# Side-chain swaps in a nanobody against TonB

The nanobody in this study covered a patch of TonB from Sphingomonadales made up of one face of a helix, a β-strand and the adjoining loops. The helix presented small and hydrophobic side chains among basic ones, while the strand offered nonpolar side chains and backbone groups available for hydrogen bonding. All structures and outcomes described here were computed, and none came from a measurement.

Target sequence: MEGWPHKIAIAAVLAFGFGGAAQASDWKSTVTRLIAAQHSYPRSAQVRGDEGTARVRISVDAGGKITGVELVEPTASQILNREAMRIPQKIGTVPPPPGGPTKLVIPIVWKLT

Starting nanobody: QLQLVESGGGLVQAGGSLRLSCTASGYETWMGWFRQGPGKEREFVASIYVAFDRTYYADSVKGRFTISRDNAKNTLYLQMNSLKSEDTAVYYCAAADGIVSVPLRQPSDYDYWGKGTRVTVSS

Predicted starting complex, target first:
Amino acid sequence: MEGWPHKIAIAAVLAFGFGGAAQASDWKSTVTRLIAAQHSYPRSAQVRGDEGTARVRISVDAGGKITGVELVEPTASQILNREAMRIPQKIGTVPPPPGGPTKLVIPIVWKLT
Amino acid sequence: QLQLVESGGGLVQAGGSLRLSCTASGYETWMGWFRQGPGKEREFVASIYVAFDRTYYADSVKGRFTISRDNAKNTLYLQMNSLKSEDTAVYYCAAADGIVSVPLRQPSDYDYWGKGTRVTVSS
């Protein structure tokens, strides 16, 4: 008998998809982390002093693919609006949503300190 | 609609400890604690960037207070140790749902507020 329980490893790989790993708040926290990791302040927007909040709706299929990106509330800055749309497109895929296909509105904020 | 409900306030002697709780919806990216003493403006106490578990404190509470969050329960905590009479205030839970790269330390940074819980520190 090998000392490596590969059946447990399969269950461990599915632990994020196993019933306890897919709570809605955990999934949203993971998606938030992915988006925050891609958040950047375009240099041209910084030089202009552009600030604002863009609200972006992402559509996510059952497998976690981002299938749509909508700018539901733009900033006054075209530069920031383009960045807001680019962030979800760069991610492309997130973990599968626990309740199946879903939409999430994400406020992305640019604020100069 | 995001709702914030604080609890855990009360009367405590100086040098004592108290833990505040705030129940939230689970969609917030930043959470924080603010306080308002008698005749004073609402002031920053602590904040947390939820997804990265990064915490920030006012200088007056560093080393004495600890902000934390239980993600499974969507509950924010403030552990307050070595309490002083100047810690007497109404404590407010606050939340923001935007992704922001700078620490959120101002009341105007937060969109959602609880009703507050009173903490009285007696000598």
């Amino acid at each position: 008998m090998e000392g490596w329980p590969h059946k447990i490893a399969i269950a461990a790989v599915l632990a994020f998809g196993f019933g306890g790993a897919a709570q809605a708040s955990d999934w949203k926290s993971t998606v938030t982390r992915l988006i925050a990791a891609q958040h950047s302040y375009p240099r041209s927007a910084q030089v202009r002093g552009d600030e604002g909040t863009a609200r972006v709706r992402i559509s996510v299929d059952a497998g976690g693919k981002i299938t749509g990106v909508e700018l539901v509330e733009p900033t006054a800055s075209q530069i920031l609006n383009r960045e807001a749309m680019r962030i979800p497109q760069k991610i492309g895929t997130v973990p599968p949503p626990p309740g199946g296909p879903t939409k999430l509105v994400i406020p992305i904020v640019w604020k100069l300190t | 609609q995001l709702q914030l409900v604080e609890s855990g306030g009360g009367l405590v002697q100086a040098g004592g400890s108290l833990r505040l709780s705030c129940t939230a919806s689970g969609y917030e990216t930043w959470m924080g604690w603010f306080r308002q003493g008698p005749g004073k403006e609402r002031e920053f106490v602590a904040s947390i960037y939820v997804a990265f578990d990064r915490t920030y404190y006012a200088d007056s509470v560093k080393g004495r207070f600890t902000i934390s969050r239980d993600n499974a329960k969507n509950t924010l905590y403030l552990q307050m140790n070595s309490l002083k009479s100047e810690d007497t205030a109404v404590y407010y839970c606050a939340a923001a749902d935007g992704i922001v790269s700078v620490p959120l330390r101002q009341p105007s940074d937060y969109d959602y507020w609880g009703k507050g819980t009173r903490v009285t520190v007696s000598s």

Residues are numbered sequentially along each chain, not by an antibody scheme. At the start, all three binding loops (CDRs) reached TonB. Y27 in CDR1 lay against target K28, while A51 and F52 in CDR2 met the helix around target R33. In CDR3, I99 spanned the helix and strand, V100 and V102 followed the target's C-terminal stretch, and D109 formed a salt bridge with target K111.

Each candidate was made from the best design so far, the incumbent, and compared with it.

## 1. V100R/Q106R

The first candidate put two arginines into CDR3. V100 had rested on target V109, whereas Q106 had no lasting contact with TonB.

The pair was predicted to be highly damaging, and the starting design stayed. No reliable binding arrangement emerged. Added positive charge may have been unwelcome near target K111, but the effects of the two swaps could not be separated.

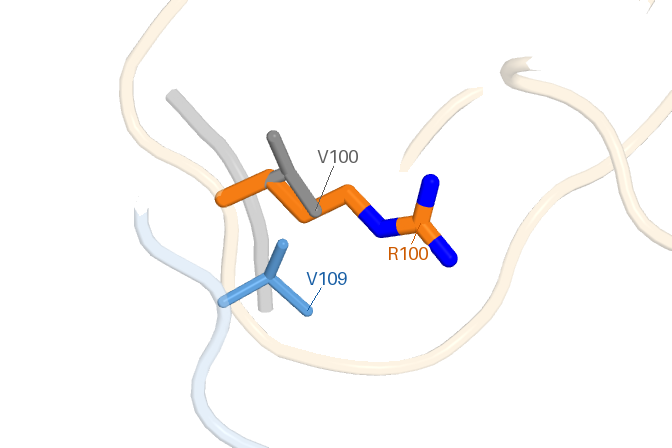
V100R beside target V109, with the old side chain gray, the new one orange and the target blue. The close-ups each come from a single predicted structure, whose polar contacts are dashed; the text goes by what most predictions agree on, which may be fewer bonds.

## 2. I99Y

Binder I99 nestled against target T32, I35, A36, H39 and I106, and its backbone hydrogen-bonded to that of target P107 and V109. This candidate replaced it with tyrosine.

It scored far below the incumbent and was dropped. The nanobody could not be placed with confidence, which suggested that a long aromatic side chain did not fit between helix and strand.

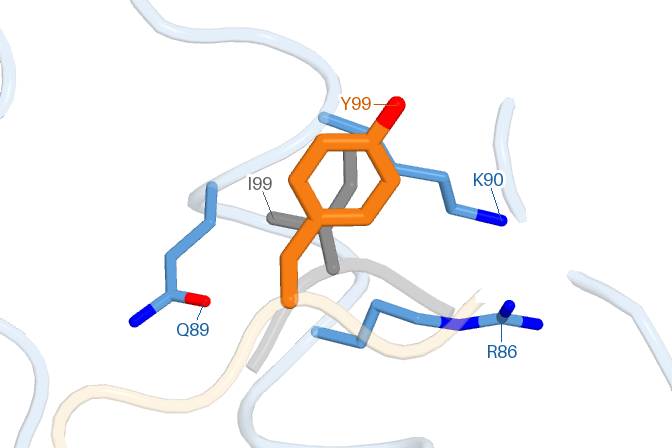
I99Y with target R86, Q89 and K90, the old binder overlaid on the new pose.

## 3. S101N

S101 in CDR3, which only grazed target H39, became asparagine.

The result was a large predicted gain, and S101N was carried forward. The asparagine formed a hydrogen bond to the backbone of target A36. Its amide extends farther than a serine hydroxyl and can both donate and accept hydrogen bonds, so it probably reached polar groups that serine could not.

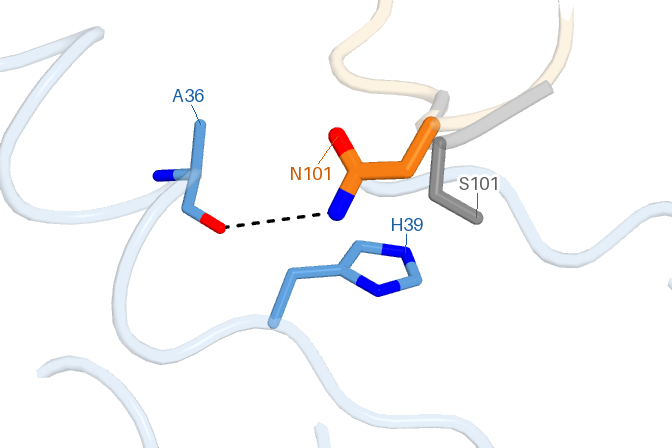
S101N with target A36 and H39.

## 4. V102G

Glycine removed the side chain of binder V102, which had leaned on target K111 and T113.

This candidate was predicted to bind much more weakly and was set aside. G102 held no steady contact, and the nanobody shifted, losing the hydrogen bonds from Y27 to target T32 and from N101 to target A36. Binder R69 also came close to the like-charged target R33. Lost packing and a more flexible loop may both have contributed.

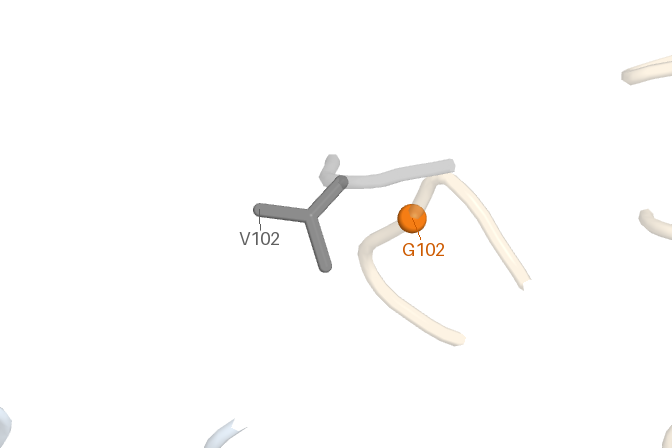
V102G, with no target residue near enough to be drawn.

## 5. V100Y

Binder V100, still lying against target V109, was exchanged for tyrosine.

The swap was predicted to diminish binding and was not kept. Tyrosine still touched V109, but the pose moved. New packing, including binder T29 on target T32 and N101 on target Y41, came with the loss of the hydrogen bonds from Y27 to target T32 and from N101 to target A36. The ring was apparently accommodated only at a cost elsewhere.

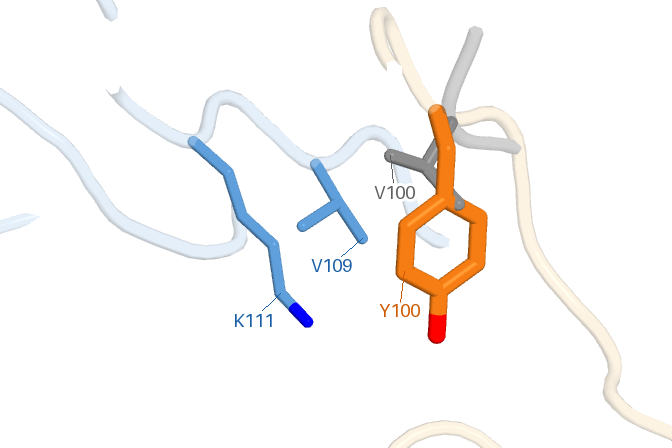
V100Y with target V109 and K111.

## 6. Y27E/A51Q

CDR1 and CDR2 changed together. Y27 had touched target K28 and hydrogen-bonded to target T32, while A51 had sat against target R33 and made a backbone hydrogen bond with it.

A large predicted loss left the incumbent in place, and no dependable complex was obtained. Removing the aromatic ring, crowding the helix with glutamine, or both could have been responsible.

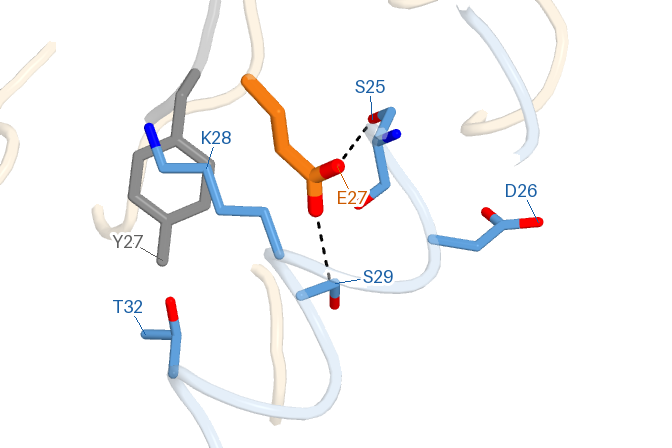
Y27E with target S25, D26, K28, S29 and T32.

## 7. Y27D

Here binder Y27, the partner of target K28 and T32, was changed alone to aspartate.

The candidate scored far below the incumbent and was discarded. D27 touched and hydrogen-bonded to target S25 instead. Elsewhere, A51 stopped packing against target R33, D97 met target P107, and N101 traded its bond to the target backbone at A36 for one at K111. An acid might seem suited to a basic helix, but it probably could not replace the reach and broad surface of tyrosine.

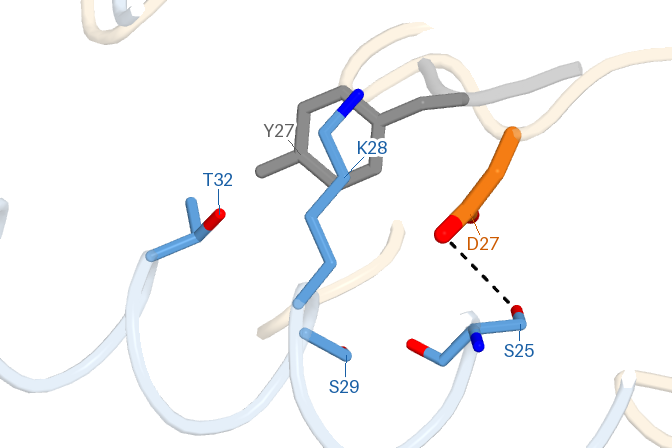
Y27D with target S25, K28, S29 and T32.

## 8. E28A/G98A

Alanine replaced both E28 in CDR1, which had no persistent target contact, and G98 in CDR3, which brushed target P107 and V109.

The pair was predicted to boost binding, and both swaps joined S101N in the incumbent. Neither alanine touched more than its predecessor. Elsewhere, D97 gained packing with target P107, as did I99 and N101 with target H39, while the hydrogen bonds from Y27 to target T32 and from N101 to target A36 disappeared. These contacts did not clearly explain the gain. A98 may have stiffened CDR3, but neither swap was tested alone.

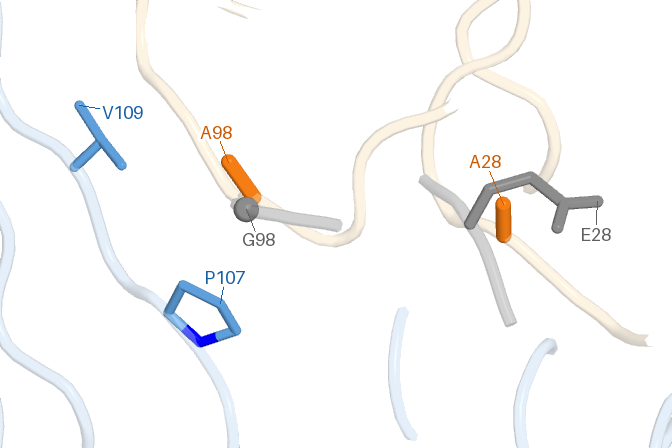
G98A and E28A, with target P107 and V109.

## 9. N101P

In the new incumbent, N101 lay against target H39 and Y41 and hydrogen-bonded to the backbone of target K111. Proline took its place.

The swap was predicted to be severely damaging, so asparagine stayed. The nanobody's position became uncertain. Proline has neither a side-chain amide nor a backbone NH, and it likely could not supply the hydrogen bonding available at this spot.

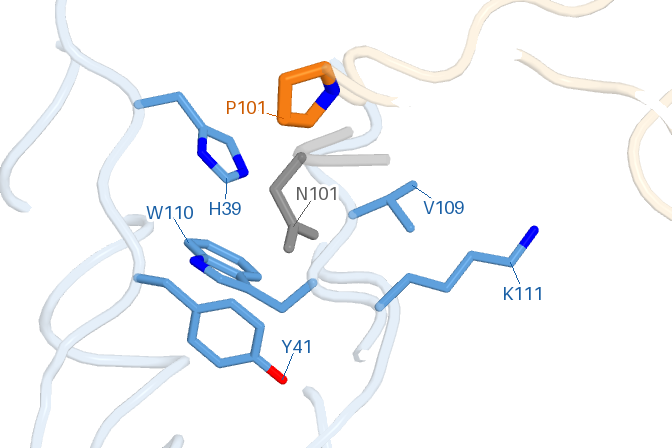
N101P with target H39, Y41, V109, W110 and K111.

## 10. V100P

Proline was next placed one residue earlier, where binder V100 contacted target V109.

This candidate was predicted to bind more tightly and became the incumbent. P100 kept the contact, and neighboring N101 gained a backbone-to-backbone hydrogen bond with target V109. Y27 formed a hydrogen bond to target S29 and A51 settled against the same serine, although packing of A51 on target R33 and of I99 on target H39 was lost. Proline restricts backbone rotation and may have held CDR3 in a shape suited to pairing with the strand.

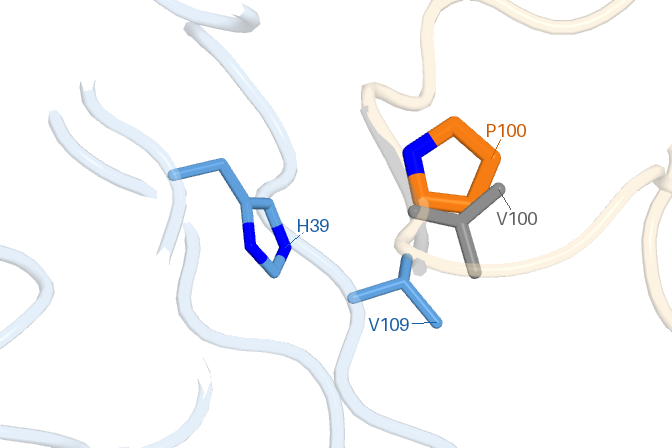
V100P with target H39 and V109.

## 11. I99L

Binder I99 now touched target T32, I35, A36 and I106 and retained its backbone bonds to the strand. It was swapped for its isomer, leucine.

The predicted loss was large, and isoleucine was retained. No trustworthy pose was found. Because leucine has the same size and similar hydrophobicity, shape was the likely issue: isoleucine branches nearer the backbone, which alters its packing and favors an extended chain.

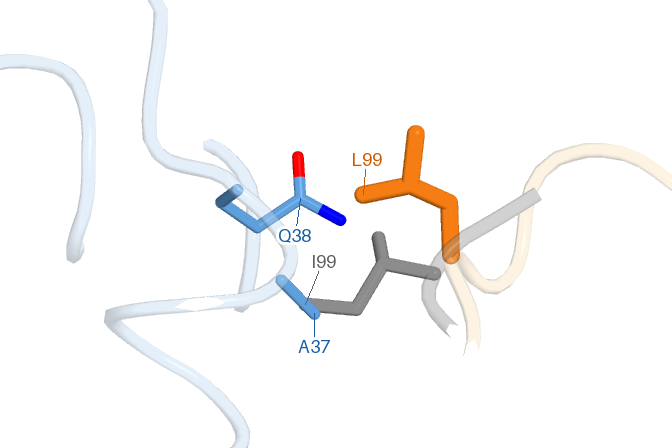
I99L with target A37 and Q38, the old binder overlaid on the new pose.

## 12. V102Q

Glutamine replaced binder V102, which had been resting against target K111 and T113.

The candidate scored far below the incumbent and went no further. Q102 still touched K111 and added a hydrogen bond to its backbone, but no longer packed against T113. Y27 also lost its bond to target S29, and N101 its contact with target W110. Together with the glycine result, this suggested that compact nonpolar packing mattered more here than an extra hydrogen bond.

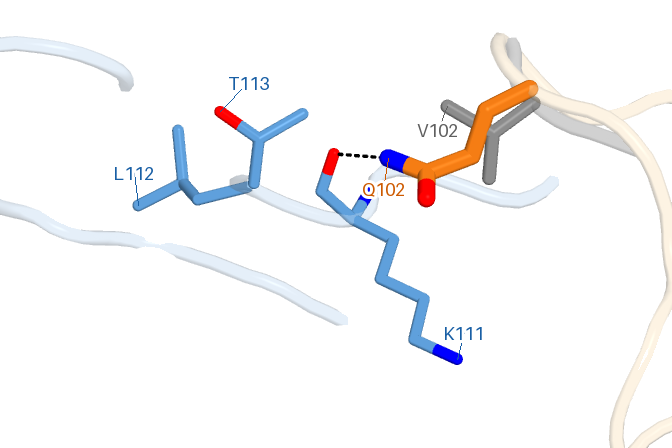
V102Q with target K111, L112 and T113.

## 13. A51S/D111E

This candidate added a hydroxyl at binder position 51 and lengthened the acid at binder position 111. A51 had lain against target S29 and T32, with a backbone hydrogen bond to target R33, and D111 had scarcely reached target R55.

The pair was predicted to diminish binding and was not adopted. S51 hydrogen-bonded to target S29 and touched target R33, and E111 formed a salt bridge with target R55, but Y27 lost its own bond to S29. The new polar contacts may not have repaid the cost of shedding water and displacing existing bonds, though neither swap could be singled out.

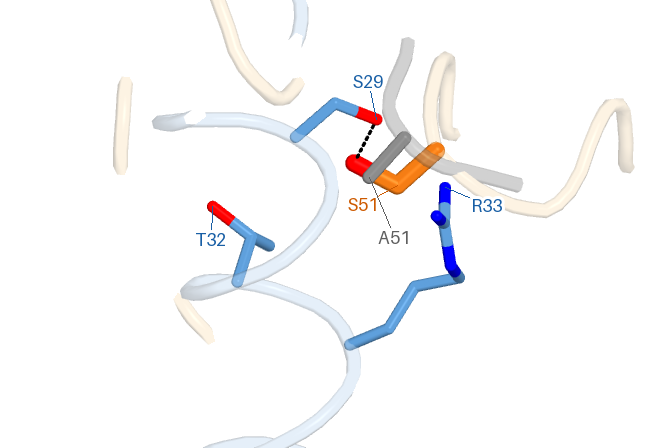
A51S with target S29, T32 and R33.

## 14. F52I/I99Q

Binder F52, which covered target R33 and A36, became isoleucine. At the same time I99, lodged between the target's helix and strand, became glutamine.

Binding was predicted to be much weaker, and the incumbent stood. The complex had no well-defined arrangement. A polar amide in the largely nonpolar site of I99 was a plausible cause, given the other swaps there, but the share of F52I remained unknown.

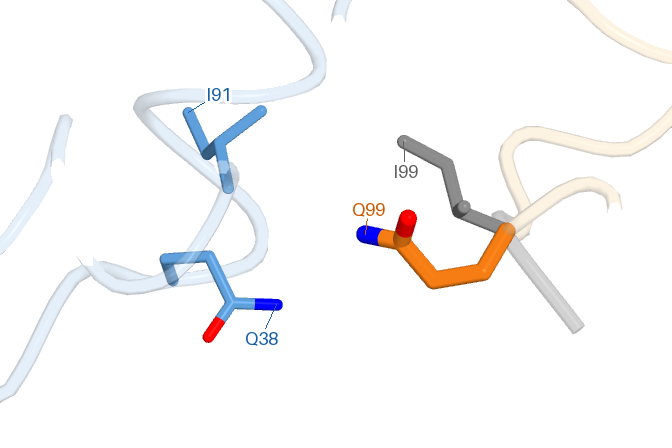
I99Q with target Q38 and I91, the old binder overlaid on the new pose.

## 15. I99M

Methionine, hydrophobic and flexible, replaced binder I99 at its contact with target T32, I35, A36 and I106.

The swap brought a large predicted loss and was rejected. Again the nanobody could not be positioned reliably. As with leucine, hydrophobicity alone seemed insufficient, perhaps because an unbranched chain neither filled the site nor supported the backbone as isoleucine did.

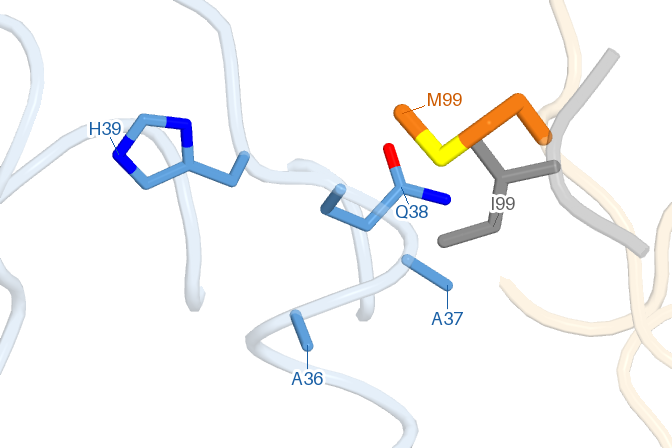
I99M with target A36, A37, Q38 and H39, the old binder overlaid on the new pose.

## 16. N101F

By now binder N101 touched target H39, Y41 and W110 and hydrogen-bonded to the target backbone at V109 and K111. It was changed to phenylalanine.

This candidate scored far below the incumbent, which was kept. No convincing pose remained. Despite the aromatic neighbors, the ring was probably too bulky, and it could not reproduce the hydrogen bonding of an amide.

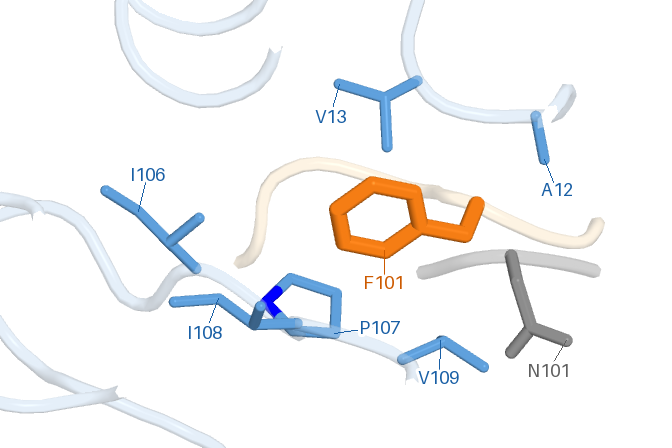
N101F with target A12, V13 and I106 through V109, the old binder overlaid on the new pose.

## 17. I99L/N101I

Leucine replaced binder I99, which bridged the helix and strand, while isoleucine replaced N101 beside target H39, Y41 and W110.

The combination was predicted to be strongly damaging and was dropped. Its contacts were too uncertain to interpret. I99L had already produced a large predicted loss alone, so the result showed only that N101I did not rescue it.

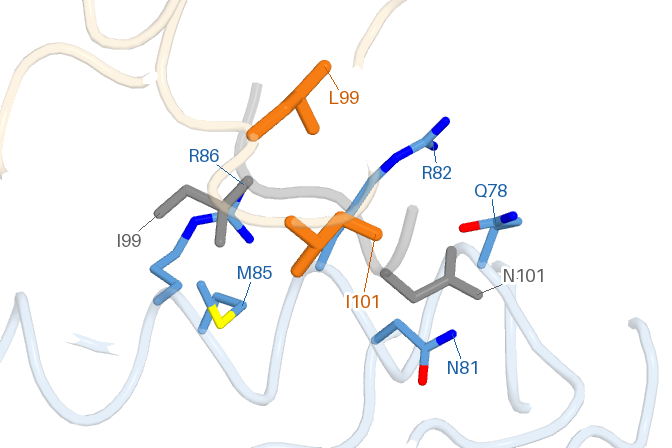
I99L/N101I with target Q78, N81, R82, M85 and R86, the old binder overlaid on the new pose.

## 18. F52Y

Tyrosine added a hydroxyl to the ring of binder F52, which lay over target R33 and A36.

The candidate was predicted to bind more weakly, so phenylalanine stayed. Y52 touched the same residues, and the contacts therefore did not explain the loss. The hydroxyl may have given up some water without finding a partner.

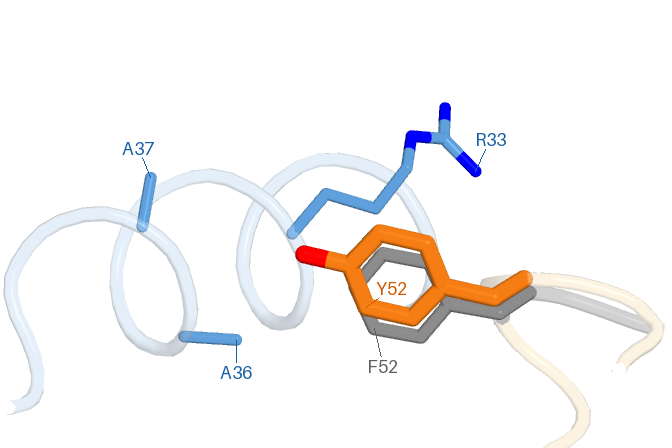
F52Y with target R33, A36 and A37.

## The best design and what TonB favored

The best design was candidate 10, carrying E28A/G98A/V100P/S101N. It was predicted to bind much more tightly than the starting nanobody, and its interface was modelled with confidence.

Final nanobody: QLQLVESGGGLVQAGGSLRLSCTASGYATWMGWFRQGPGKEREFVASIYVAFDRTYYADSVKGRFTISRDNAKNTLYLQMNSLKSEDTAVYYCAAADAIPNVPLRQPSDYDYWGKGTRVTVSS

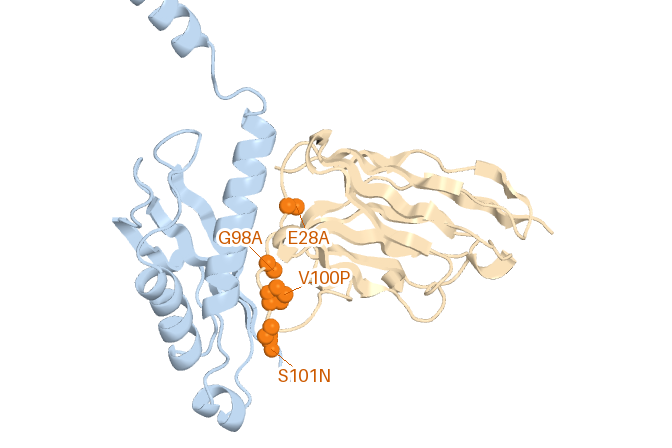
The whole final complex, with TonB pale blue, the nanobody pale orange and side chains that differ from the start as orange spheres.

The predictions favored a CDR3 that paired its backbone with the TonB strand and fitted closely beside it. Position 99 called for isoleucine against target T32, I35, A36 and I106. Proline did best at 100, over target V109. Asparagine suited 101, where it combined packing among target H39, Y41 and W110 with hydrogen bonds to the target backbone, and valine suited 102, against target K111 and T113. Binder D109 kept its salt bridge to target K111, though it was never varied, and the alanines at binder positions 28 and 98 were favored as a pair.

Along the helix, the predictions preferred a binder with tyrosine at 27 and phenylalanine at 52. Alanine remained at 51, where alternatives were tested only in double swaps.

The predictions argued against reshaping binder I99 even conservatively, adding bulk at 100, placing proline or phenylalanine at 101, putting glycine or glutamine at 102, and trading Y27 for an acid. New hydrogen bonds or salt bridges did not guarantee a predicted gain on this surface, where side-chain shape and backbone fit appeared to matter most.